# Fitting a nanobody to the exposed strands of a UPF0235 protein

An exposed stretch of β-sheet poses a mixed chemical problem: a binder must cover nonpolar side chains while satisfying the backbone groups and charges between them. The site considered here, on the UPF0235 protein ENV53_11625 from a Candidatus Aminicenantes bacterium, combines such strands with neighbouring helical residues. All structures and binding outcomes below are computed predictions, and none is measured in an assay.

Target sequence: MKKIRSEAETLLFKVRVKTKSSRPGVEVLGNDELLVRVRAAPERGQANEELCQLLARYFNRPRQAVTIISGVTSSSKRVVIEGVESASKPASGGKK

Starting nanobody sequence: QVQLVESGGGLVQAGGSLRLSCAASGSSGSFKLMGWYRQAPGKQRDFLAVITSRGVPFYADSVKGRFTISRDNAKNTAYLQMNSLKVEDTAVYYCAAIPKSGPRQLYWGQGTQVTVSS

Here is the predicted structure of the unmutated complex.
């Protein structure tokens, strides 16, 4: 257990989204870039909500910590994730 | 309701500098994120920069090194210092913010025109 509780920070990722996937999940592409596969069709709202839920789970954060700040209607997005602890940062961790 | 008012836009020569301000009010007056975007005629609205309440900035690659975002939490105000301006920086510049509490959504200002002449 780490003795430091103030290592949480806000991260911004470039996110590429693939919709209608049979294998939803989060893949790290490096340089603060993620590929996220969602089951939902590309209809706005459903795919974006699933995207945010997958990212929240991947980073062990509540849904409210995840905000799309650009590219709402695009497969190329920017997403802010708040309160990420060092242990939850993508390094070579794979799927969670 | 959140209100955002941009100011500081105008006409400037290429190579010049301009500083934009965005005063935010409403919704308890506290904002998790404040940011700047721009939209040129016929183009999509582009992300430029965002800054956290702790003062940590993030930039689009296209403006890194030329633009600096900052904020004054006591005034609920964000700033965009734009240096080495180019004609292609001509656009309407929009402030955006996300409140710390309440609905988690991006609120927008009305925009301020920046025109860079050659």
């Amino acid at each position: 257990m780490k003795k430091i509780r103030s290592e949480a920070e806000t991260l911004l990722f470039k996110v590429r989204v693939k919709t209608k996937s049979s294998r939803p999940g989060v893949e790290v592409l490096g340089n603060d870039e993620l590929l996220v596969r969602v089951r939902a069709a590309p209809e706005r709202g459903q795919a974006n909500e699933e995207l945010c839920q997958l990212l929240a789970r991947y980073f062990n954060r509540p849904r409210q910590a995840v905000t799309i700040i650009s590219g709402v209607t695009s497969s190329s997005k920017r997403v802010v994730i708040e309160g990420v602890e060092s242990a939850s940062k993508p390094a070579s961790g794979g799927k969670k | 309701q959140v209100q955002l008012v941009e100011s500081g836009g105008g006409l400037v020569q290429a190579g010049g500098s301009l500083r934009l301000s965005c005063a935010a009010s409403g919704s308890s007056g506290s904002f998790k994120l404040m940011g700047w975007y721009r939209q040129a005629p016929g183009k999509q609205r582009d992300f430029l920069a965002v800054i956290t309440s702790r003062g940590v900035p993030f930039y689009a690659d296209s403006v890194k090194g030329r633009f600096t975002i900052s904020r004054d939490n006591a005034k609920n105000t964000a700033y965009l210092q734009m240096n080495s301006l180019k004609v292609e920086d001509t656009a309407v510049y929009y402030c955006a913010a996300i409140p710390k509490s309440g609905p988690r959504q991006l609120y927008w200002g009305q925009g301020t025109q920046v025109t860079v002449s050659s």

Numbering is sequential along each chain and follows no antibody scheme. The target strands present nonpolar L11, L12, I69 and V80 among polar T10 and T67 and charged K14, R78 and E82, while helices supply E49, R63 and Q64.

In the starting binder, Y37, F47 and V50 gather around target I69, with Y37 hydrogen bonding to its backbone, and framework D61 pairs with target K14. In CDR1, K32 forms a salt bridge with target E82 and L33 rests against V80. In CDR2, T52 meets target T10 and F58 covers L11 and L12. In CDR3, I98 lies against target T67 and R104 bonds to the Q64 backbone. Each trial modifies the best design so far, called the current lead, and is compared with it.

## The loops facing the target strands

Applied to the starting design in trial 1, R54S/F58W/L106Y strongly disfavours predicted binding. Binder F58 covers target L11 and L12, whereas the larger tryptophan meets L12 and K14. The binder's S54 loses a faint contact with target A8, and Y106, like the leucine before it, only grazes target I69. A poorer fit of the indole is plausible, although the replacements are not separated.

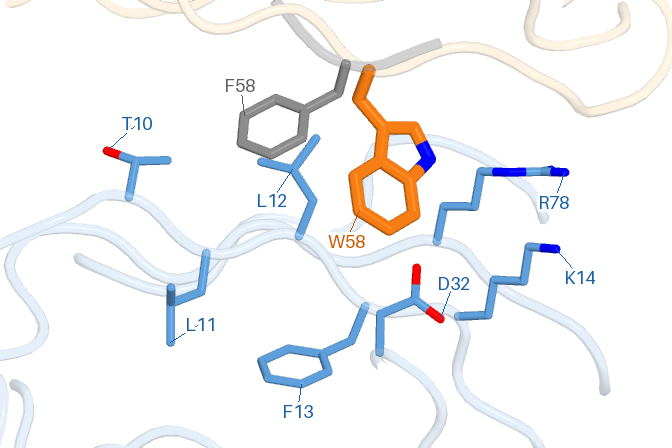
F58W, with the old side chain in gray, the new one in orange and target residues, including L11, L12 and K14, in blue. Each close-up shows one of several predicted models, with close polar atoms joined by dashes; the text counts only contacts that most of the models share.

Modelling suggests that, upon L33V/V50F/L106N in trial 2, the binder loses much of its affinity. The shorter V33 gives up target V80, while the bulky F50 spreads across target L12, I69 and V80; N106 stays marginal. Binder K32 gains a backbone hydrogen bond at target Q64, but R104 loses its own, and the bridge from binder D61 to target K14 disappears. Extra bulk near the centre may unsettle the surrounding contacts.

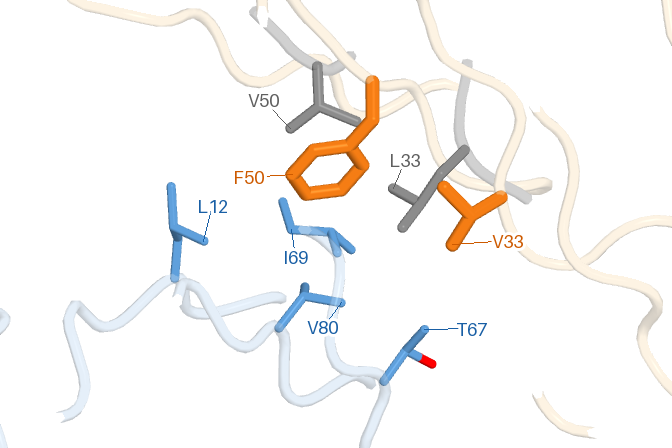
V50F and L33V beside target L12, T67, I69 and V80.

For T52Q/R54K/L106A, in trial 3, predicted affinity goes down. Binder Q52 adds a hydrogen bond to target T10, but K54 and A106 make no lasting contact, and binder R104 lets go of target Q64. The new bond apparently fails to offset these losses, even though binder K32 now reaches target Q64 and F47 reaches L12.

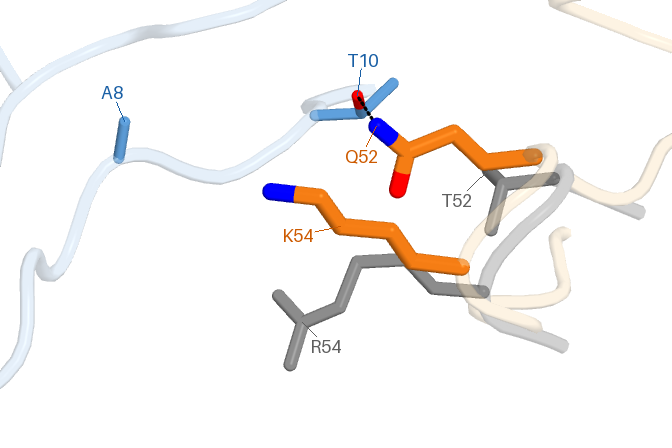
T52Q and R54K beside target A8 and T10.

Introduced into the binder in trial 4, L33T/V50I/I98R severely compromises computed affinity. The pose shifts. Binder R98 hydrogen bonds to target T67 and the V66 backbone, but brings its positive charge close to target R63. Binder I50 keeps target I69, whereas T33 loses V80. Charge repulsion and reduced nonpolar contact may outweigh the added polar bonds.

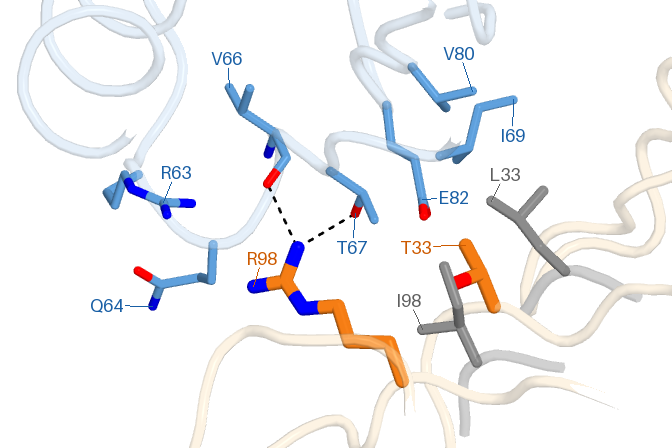
I98R and L33T with target R63, V66, T67 and V80 among the residues drawn.

With I98V/K100Y/L106F, in trial 5, predicted binding improves, and the variant becomes the current lead. Where binder L106 only brushes target I69, F106 lies against both T67 and I69. The smaller V98 withdraws somewhat from target T67, and position 100 has no persistent partner before or after. Binder L33 moves from target V80 to T67, while K32 bonds to T67 and takes over the Q64 backbone from R104. A flat ring may cover this strand better, perhaps with room made by valine, but the gain belongs to the set.

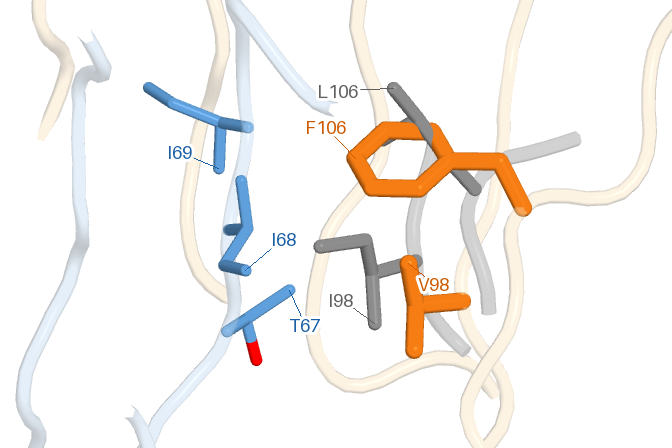
L106F and I98V beside target T67, I68 and I69.

## The polar edge around target Q64 and E82

By the model's reckoning, the K32R/L33T/R104F variant of trial 6 is a much weaker binder than the current lead. Binder R32 keeps the backbone bond at target Q64 but loses lysine's bond to T67 and salt bridge to E82. Binder T33 leaves target T67 to hydrogen bond with E82, and F104 stays against target R63 and Q64. Removing the like charge beside R63 does not appear to compensate for the rearranged CDR1 contacts.

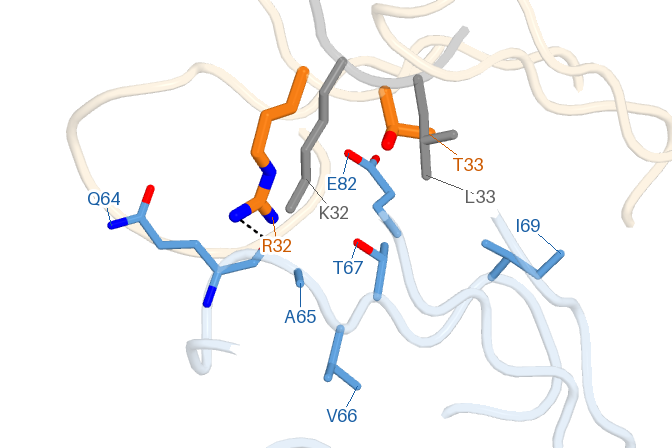
K32R and L33T near target Q64, T67 and E82.

Applied to the current lead in trial 7, K32R/T52Y/V98A strongly disfavours modelled binding. This time binder R32 holds target T67 and E82 but loses the Q64 backbone. Binder Y52 abandons target T10 for E82, and A98 falls out of contact. The broad guanidinium group may be less able than lysine's compact ammonium group to serve these partners together.

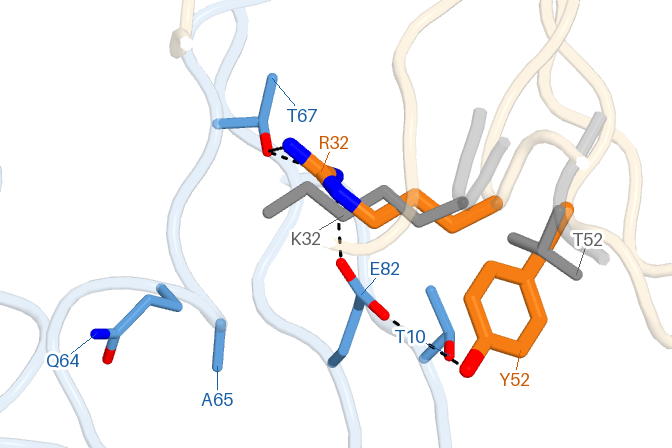
K32R and T52Y near target T10, Q64, T67 and E82.

Modelling suggests that, upon S28T/G29S/R104S in trial 8, the binder retains about the same affinity, so the lead is unchanged. Binder positions 28 and 29 remain without lasting contacts. Serine at 104 gives up arginine's close fit against target R63 and Q64 but also removes a like charge, effects that may roughly cancel.

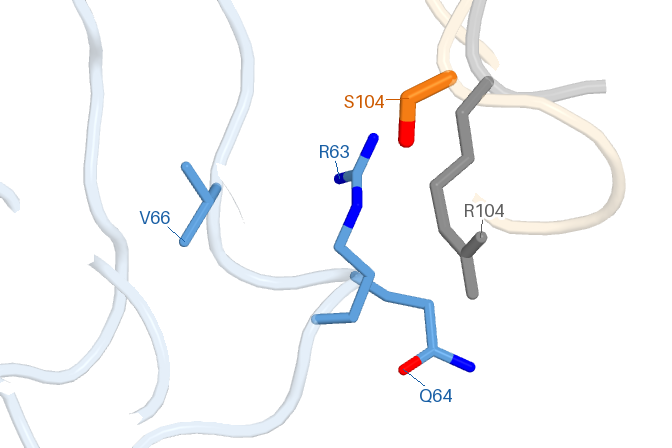
R104S beside target R63, Q64 and V66.

For K32R/F58W/R104Q, in trial 9, predicted affinity falls sharply. Binder R32 again misses the target Q64 backbone. W58 keeps the lead's contacts with target T10, L11 and L12, and Q104 keeps Q64 while releasing R63. The missing hydrogen bond may contribute, but these modest changes do not fully explain the loss.

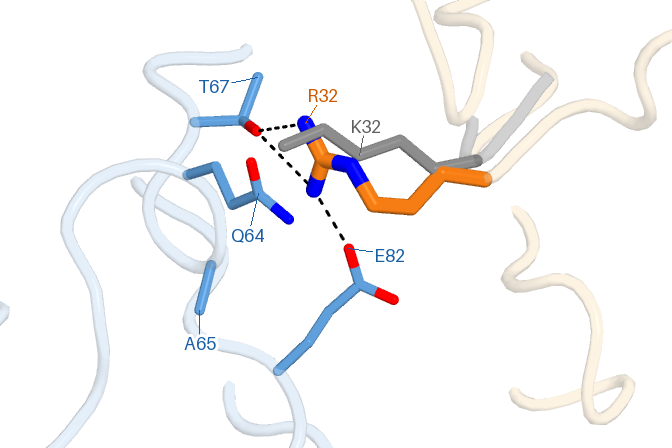
K32R beside target Q64, A65, T67 and E82.

## The aromatic contacts and neighbouring loop positions

Introduced into the binder in trial 10, F58W/F106W gives a greatly reduced computed affinity. Binder W106 retains target T67 and I69 and adds a hydrogen bond to the I68 backbone, while W58 loses target T10. Every variant so far carrying W58 fares badly, which suggests that a larger ring suits this patch poorly, although W106 may share the cost.

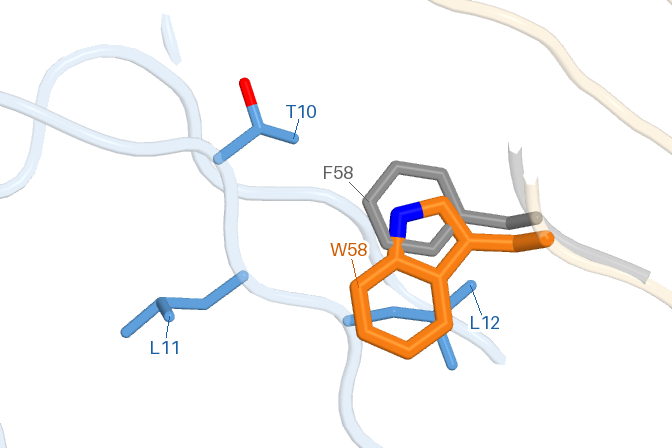
F58W beside target T10, L11 and L12.

With F31L/P57A/Q105K, in trial 11, predicted binding improves, and all three replacements are carried forward. None of these positions holds a contact with the target before or after. Binder F58 now extends to target V80, however, while T52 loosens from target T10. Removing the adjacent proline could let F58 settle differently, but the contacts do not establish a cause.

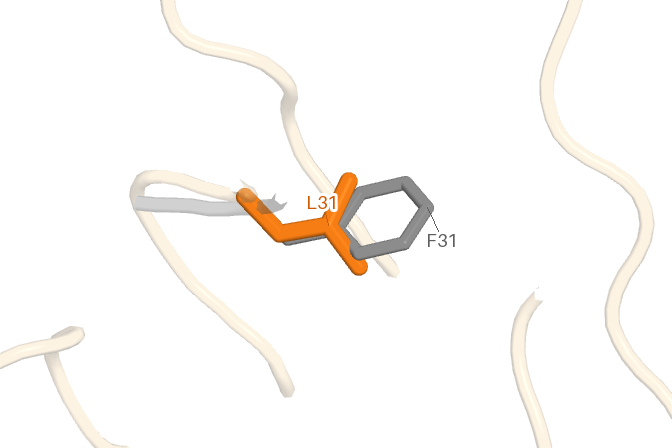
F31L, with no target residue near enough to be drawn.

By the model's reckoning, the P99L/G102N variant of trial 12 is a stronger binder than the current lead, which it replaces. Neither position engages the target directly. Binder P103 comes to rest against target Q64, and K32 gives up its bond to target T67 while regaining the E82 salt bridge seen in earlier designs. Replacing proline and glycine alters the shapes open to a backbone, so a change in CDR3 conformation is a reasonable inference.

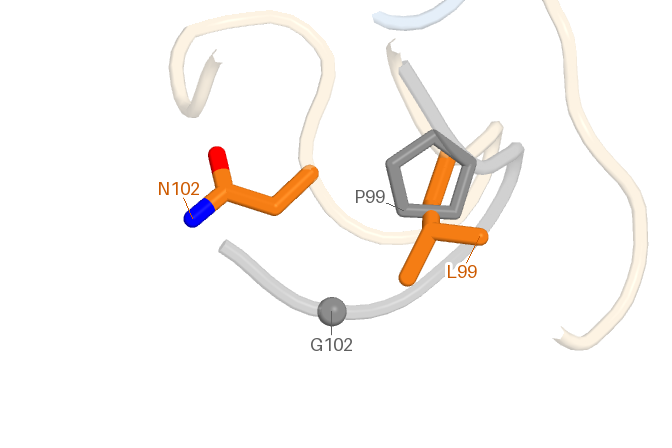
P99L and G102N, with no target residue near enough to be drawn.

## CDR1 and CDR2 across the sheet

Applied to the current lead in trial 13, L33R/F58N/V98A strongly disfavours predicted binding. The variant cannot be placed reliably on the target, so its contacts are unknown. In the lead, L33 meets target T67 and F58 spans target T10, L11, L12 and V80. Charged or small polar side chains would probably cover this surface poorly.

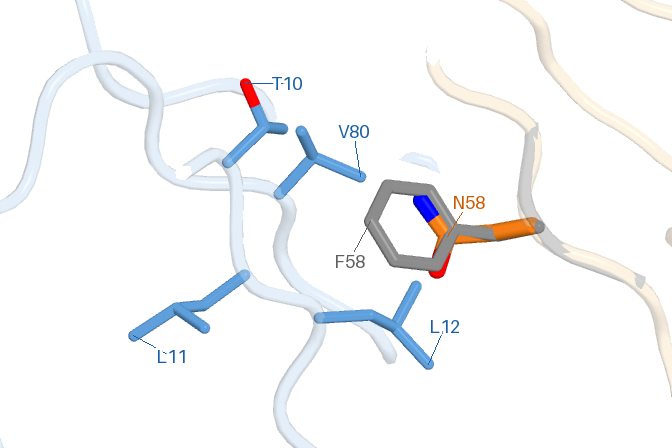
F58N laid onto the earlier design's pose, beside target T10, L11, L12 and V80.

Modelling suggests that, upon L33P/F58M/Y100D in trial 14, the binder loses a great deal of affinity. Binder M58 reaches only target L12 and K14, P33 leaves target T67, and D100 loses tyrosine's light contact with target Q64 and E82. The salt bridge from binder K32 to E82 also breaks. Proline may distort CDR1, and a flexible methionine may be a poor substitute for a flat ring.

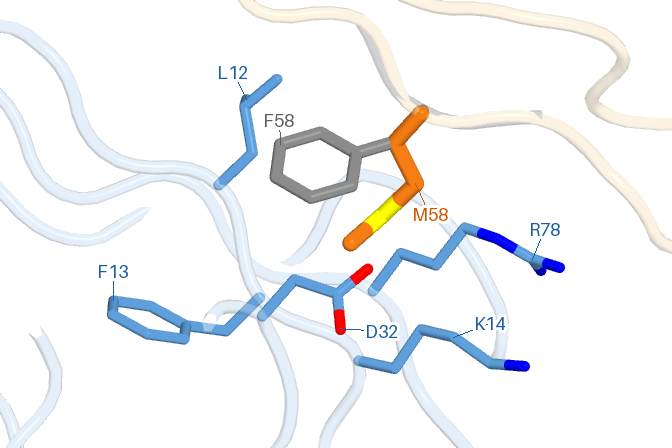
F58M, with the old binder laid onto the new pose, near target L12, F13 and K14.

For L33E/T52H/Y100H, in trial 15, computed affinity drops steeply. The binder adopts a different pose, in which E33 forms a salt bridge with target R78 and neither histidine finds a steady partner. The new ion pair seems to come at the expense of the original fit, including the leucine contact with target T67.

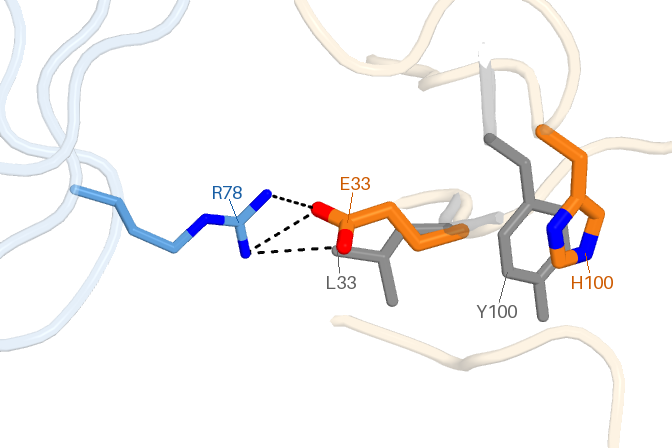
L33E and Y100H, with the old binder laid onto the new pose and target R78 drawn.

Introduced into the binder in trial 16, V50Q/V56I/F58S gives a far lower predicted affinity. No dependable arrangement of the complex emerges. Judged from the lead, Q50 would put an amide against target I69, I56 would add bulk at target T10, and S58 would uncover L11, L12 and V80. Lost nonpolar coverage is a likely explanation.

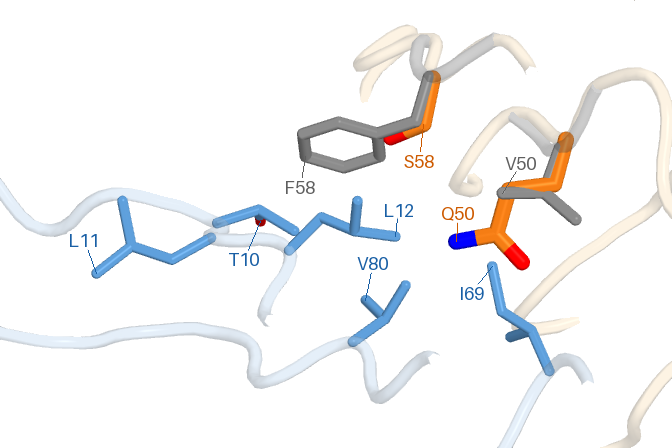
F58S and V50Q laid onto the earlier design's pose, beside target T10, L11, L12, I69 and V80.

## The helical rim and adjoining strands

With S53R/R54G/R104S, in trial 17, predicted binding is essentially unaffected, and the lead is kept. Binder positions 53 and 54 make no persistent contact. In the lead, R104 pairs with target E49 but sits near target R63; serine exchanges both interactions for a hydrogen bond to R63. As in trial 8, this arginine appears dispensable.

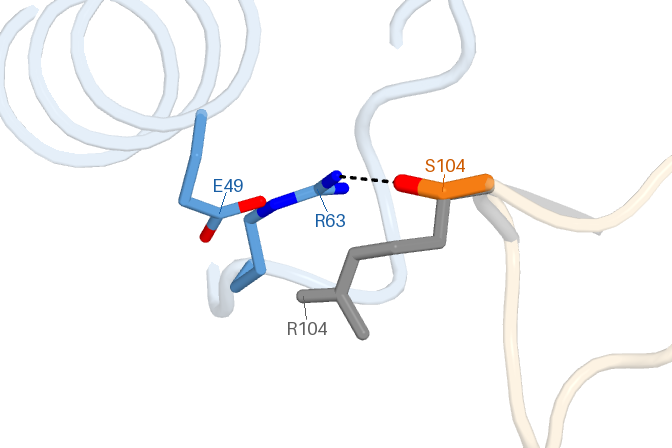
R104S beside target E49 and R63.

By the model's reckoning, the K32Y/F58V/Y100I variant of trial 18 is a much weaker binder than the current lead. Binder Y32 still touches target E82 but provides neither the salt bridge nor the Q64 backbone bond. Binder V58 retains only target L12, and I100 merely skims Q64. Both charge pairing and nonpolar coverage diminish, and either could account for the result.

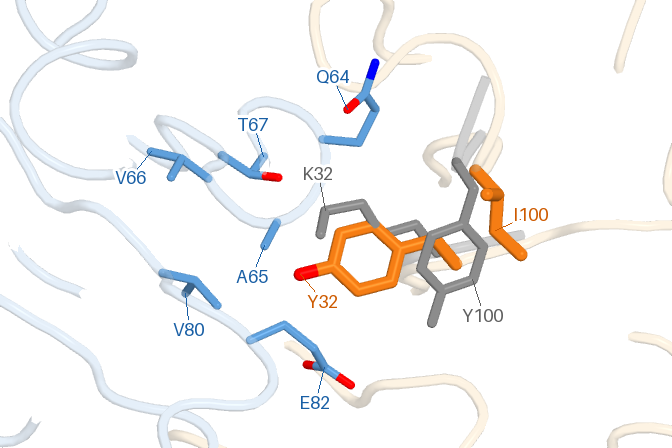
K32Y and Y100I near target Q64, T67, V80 and E82.

Applied to the current lead in trial 19, L33K/Y100K/P103S strongly disfavours modelled binding. Binder K33 hydrogen bonds to target T67, touches V80 and pairs with E82. Binder S103 keeps target Q64 and adds bonds to R63 and the V66 backbone, while K100 loses contact. These richer contacts do not explain the outcome. Stripping water from K33, or crowding positive charge beside binder K32, may cost more than the new bonds return.

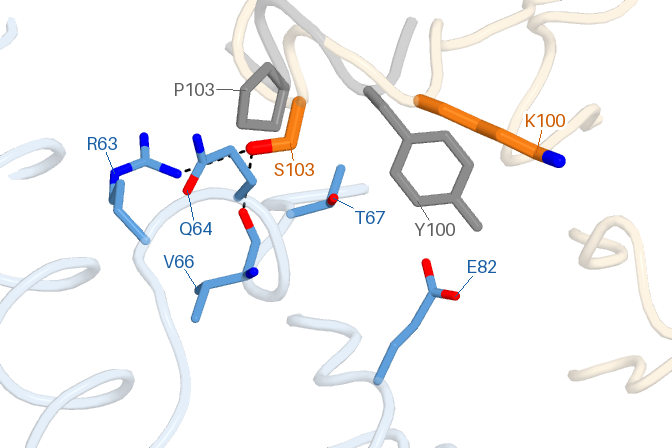
P103S and Y100K near target R63, Q64, V66 and E82.

## The interface as a whole

The best design is the lead from trial 12, which carries F31L/P57A/I98V/P99L/K100Y/G102N/Q105K/L106F and is predicted to bind far better than the starting nanobody, with a confidently modelled interface.

Final sequence: QVQLVESGGGLVQAGGSLRLSCAASGSSGSLKLMGWYRQAPGKQRDFLAVITSRGVAFYADSVKGRFTISRDNAKNTAYLQMNSLKVEDTAVYYCAAVLYSNPRKFYWGQGTQVTVSS

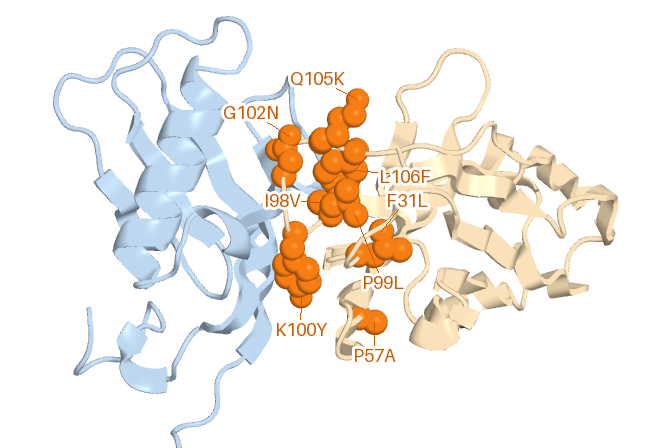
The final complex, with the target in pale blue, the binder in pale orange and side chains that differ from the start as orange spheres.

The predictions favour a binder that covers the target strands with closely fitted aromatic and aliphatic side chains. Binder Y37, F47 and V50 surround target I69, although Y37 and F47 are never varied. Phenylalanine at 58 spans target T10, L11, L12 and V80, phenylalanine at 106 covers T67 and I69, and leucine at 33 adjoins T67. At the polar edge, the preferred residue at binder position 32 is lysine, linking target E82 to the Q64 backbone. Position 104 tolerates serine, and loop replacements outside the contact surface can help, presumably through conformation.

The predictions disfavour variants with polar, charged or shortened residues at 33, larger residues at 50, arginine or tyrosine at 32, or any of the tested substitutes for phenylalanine at 58. Because the replacements come in groups, these preferences remain inferences. Taken together, they favour preserving the nonpolar fit and the lysine link over adding hydrogen bonds or salt bridges that disturb them.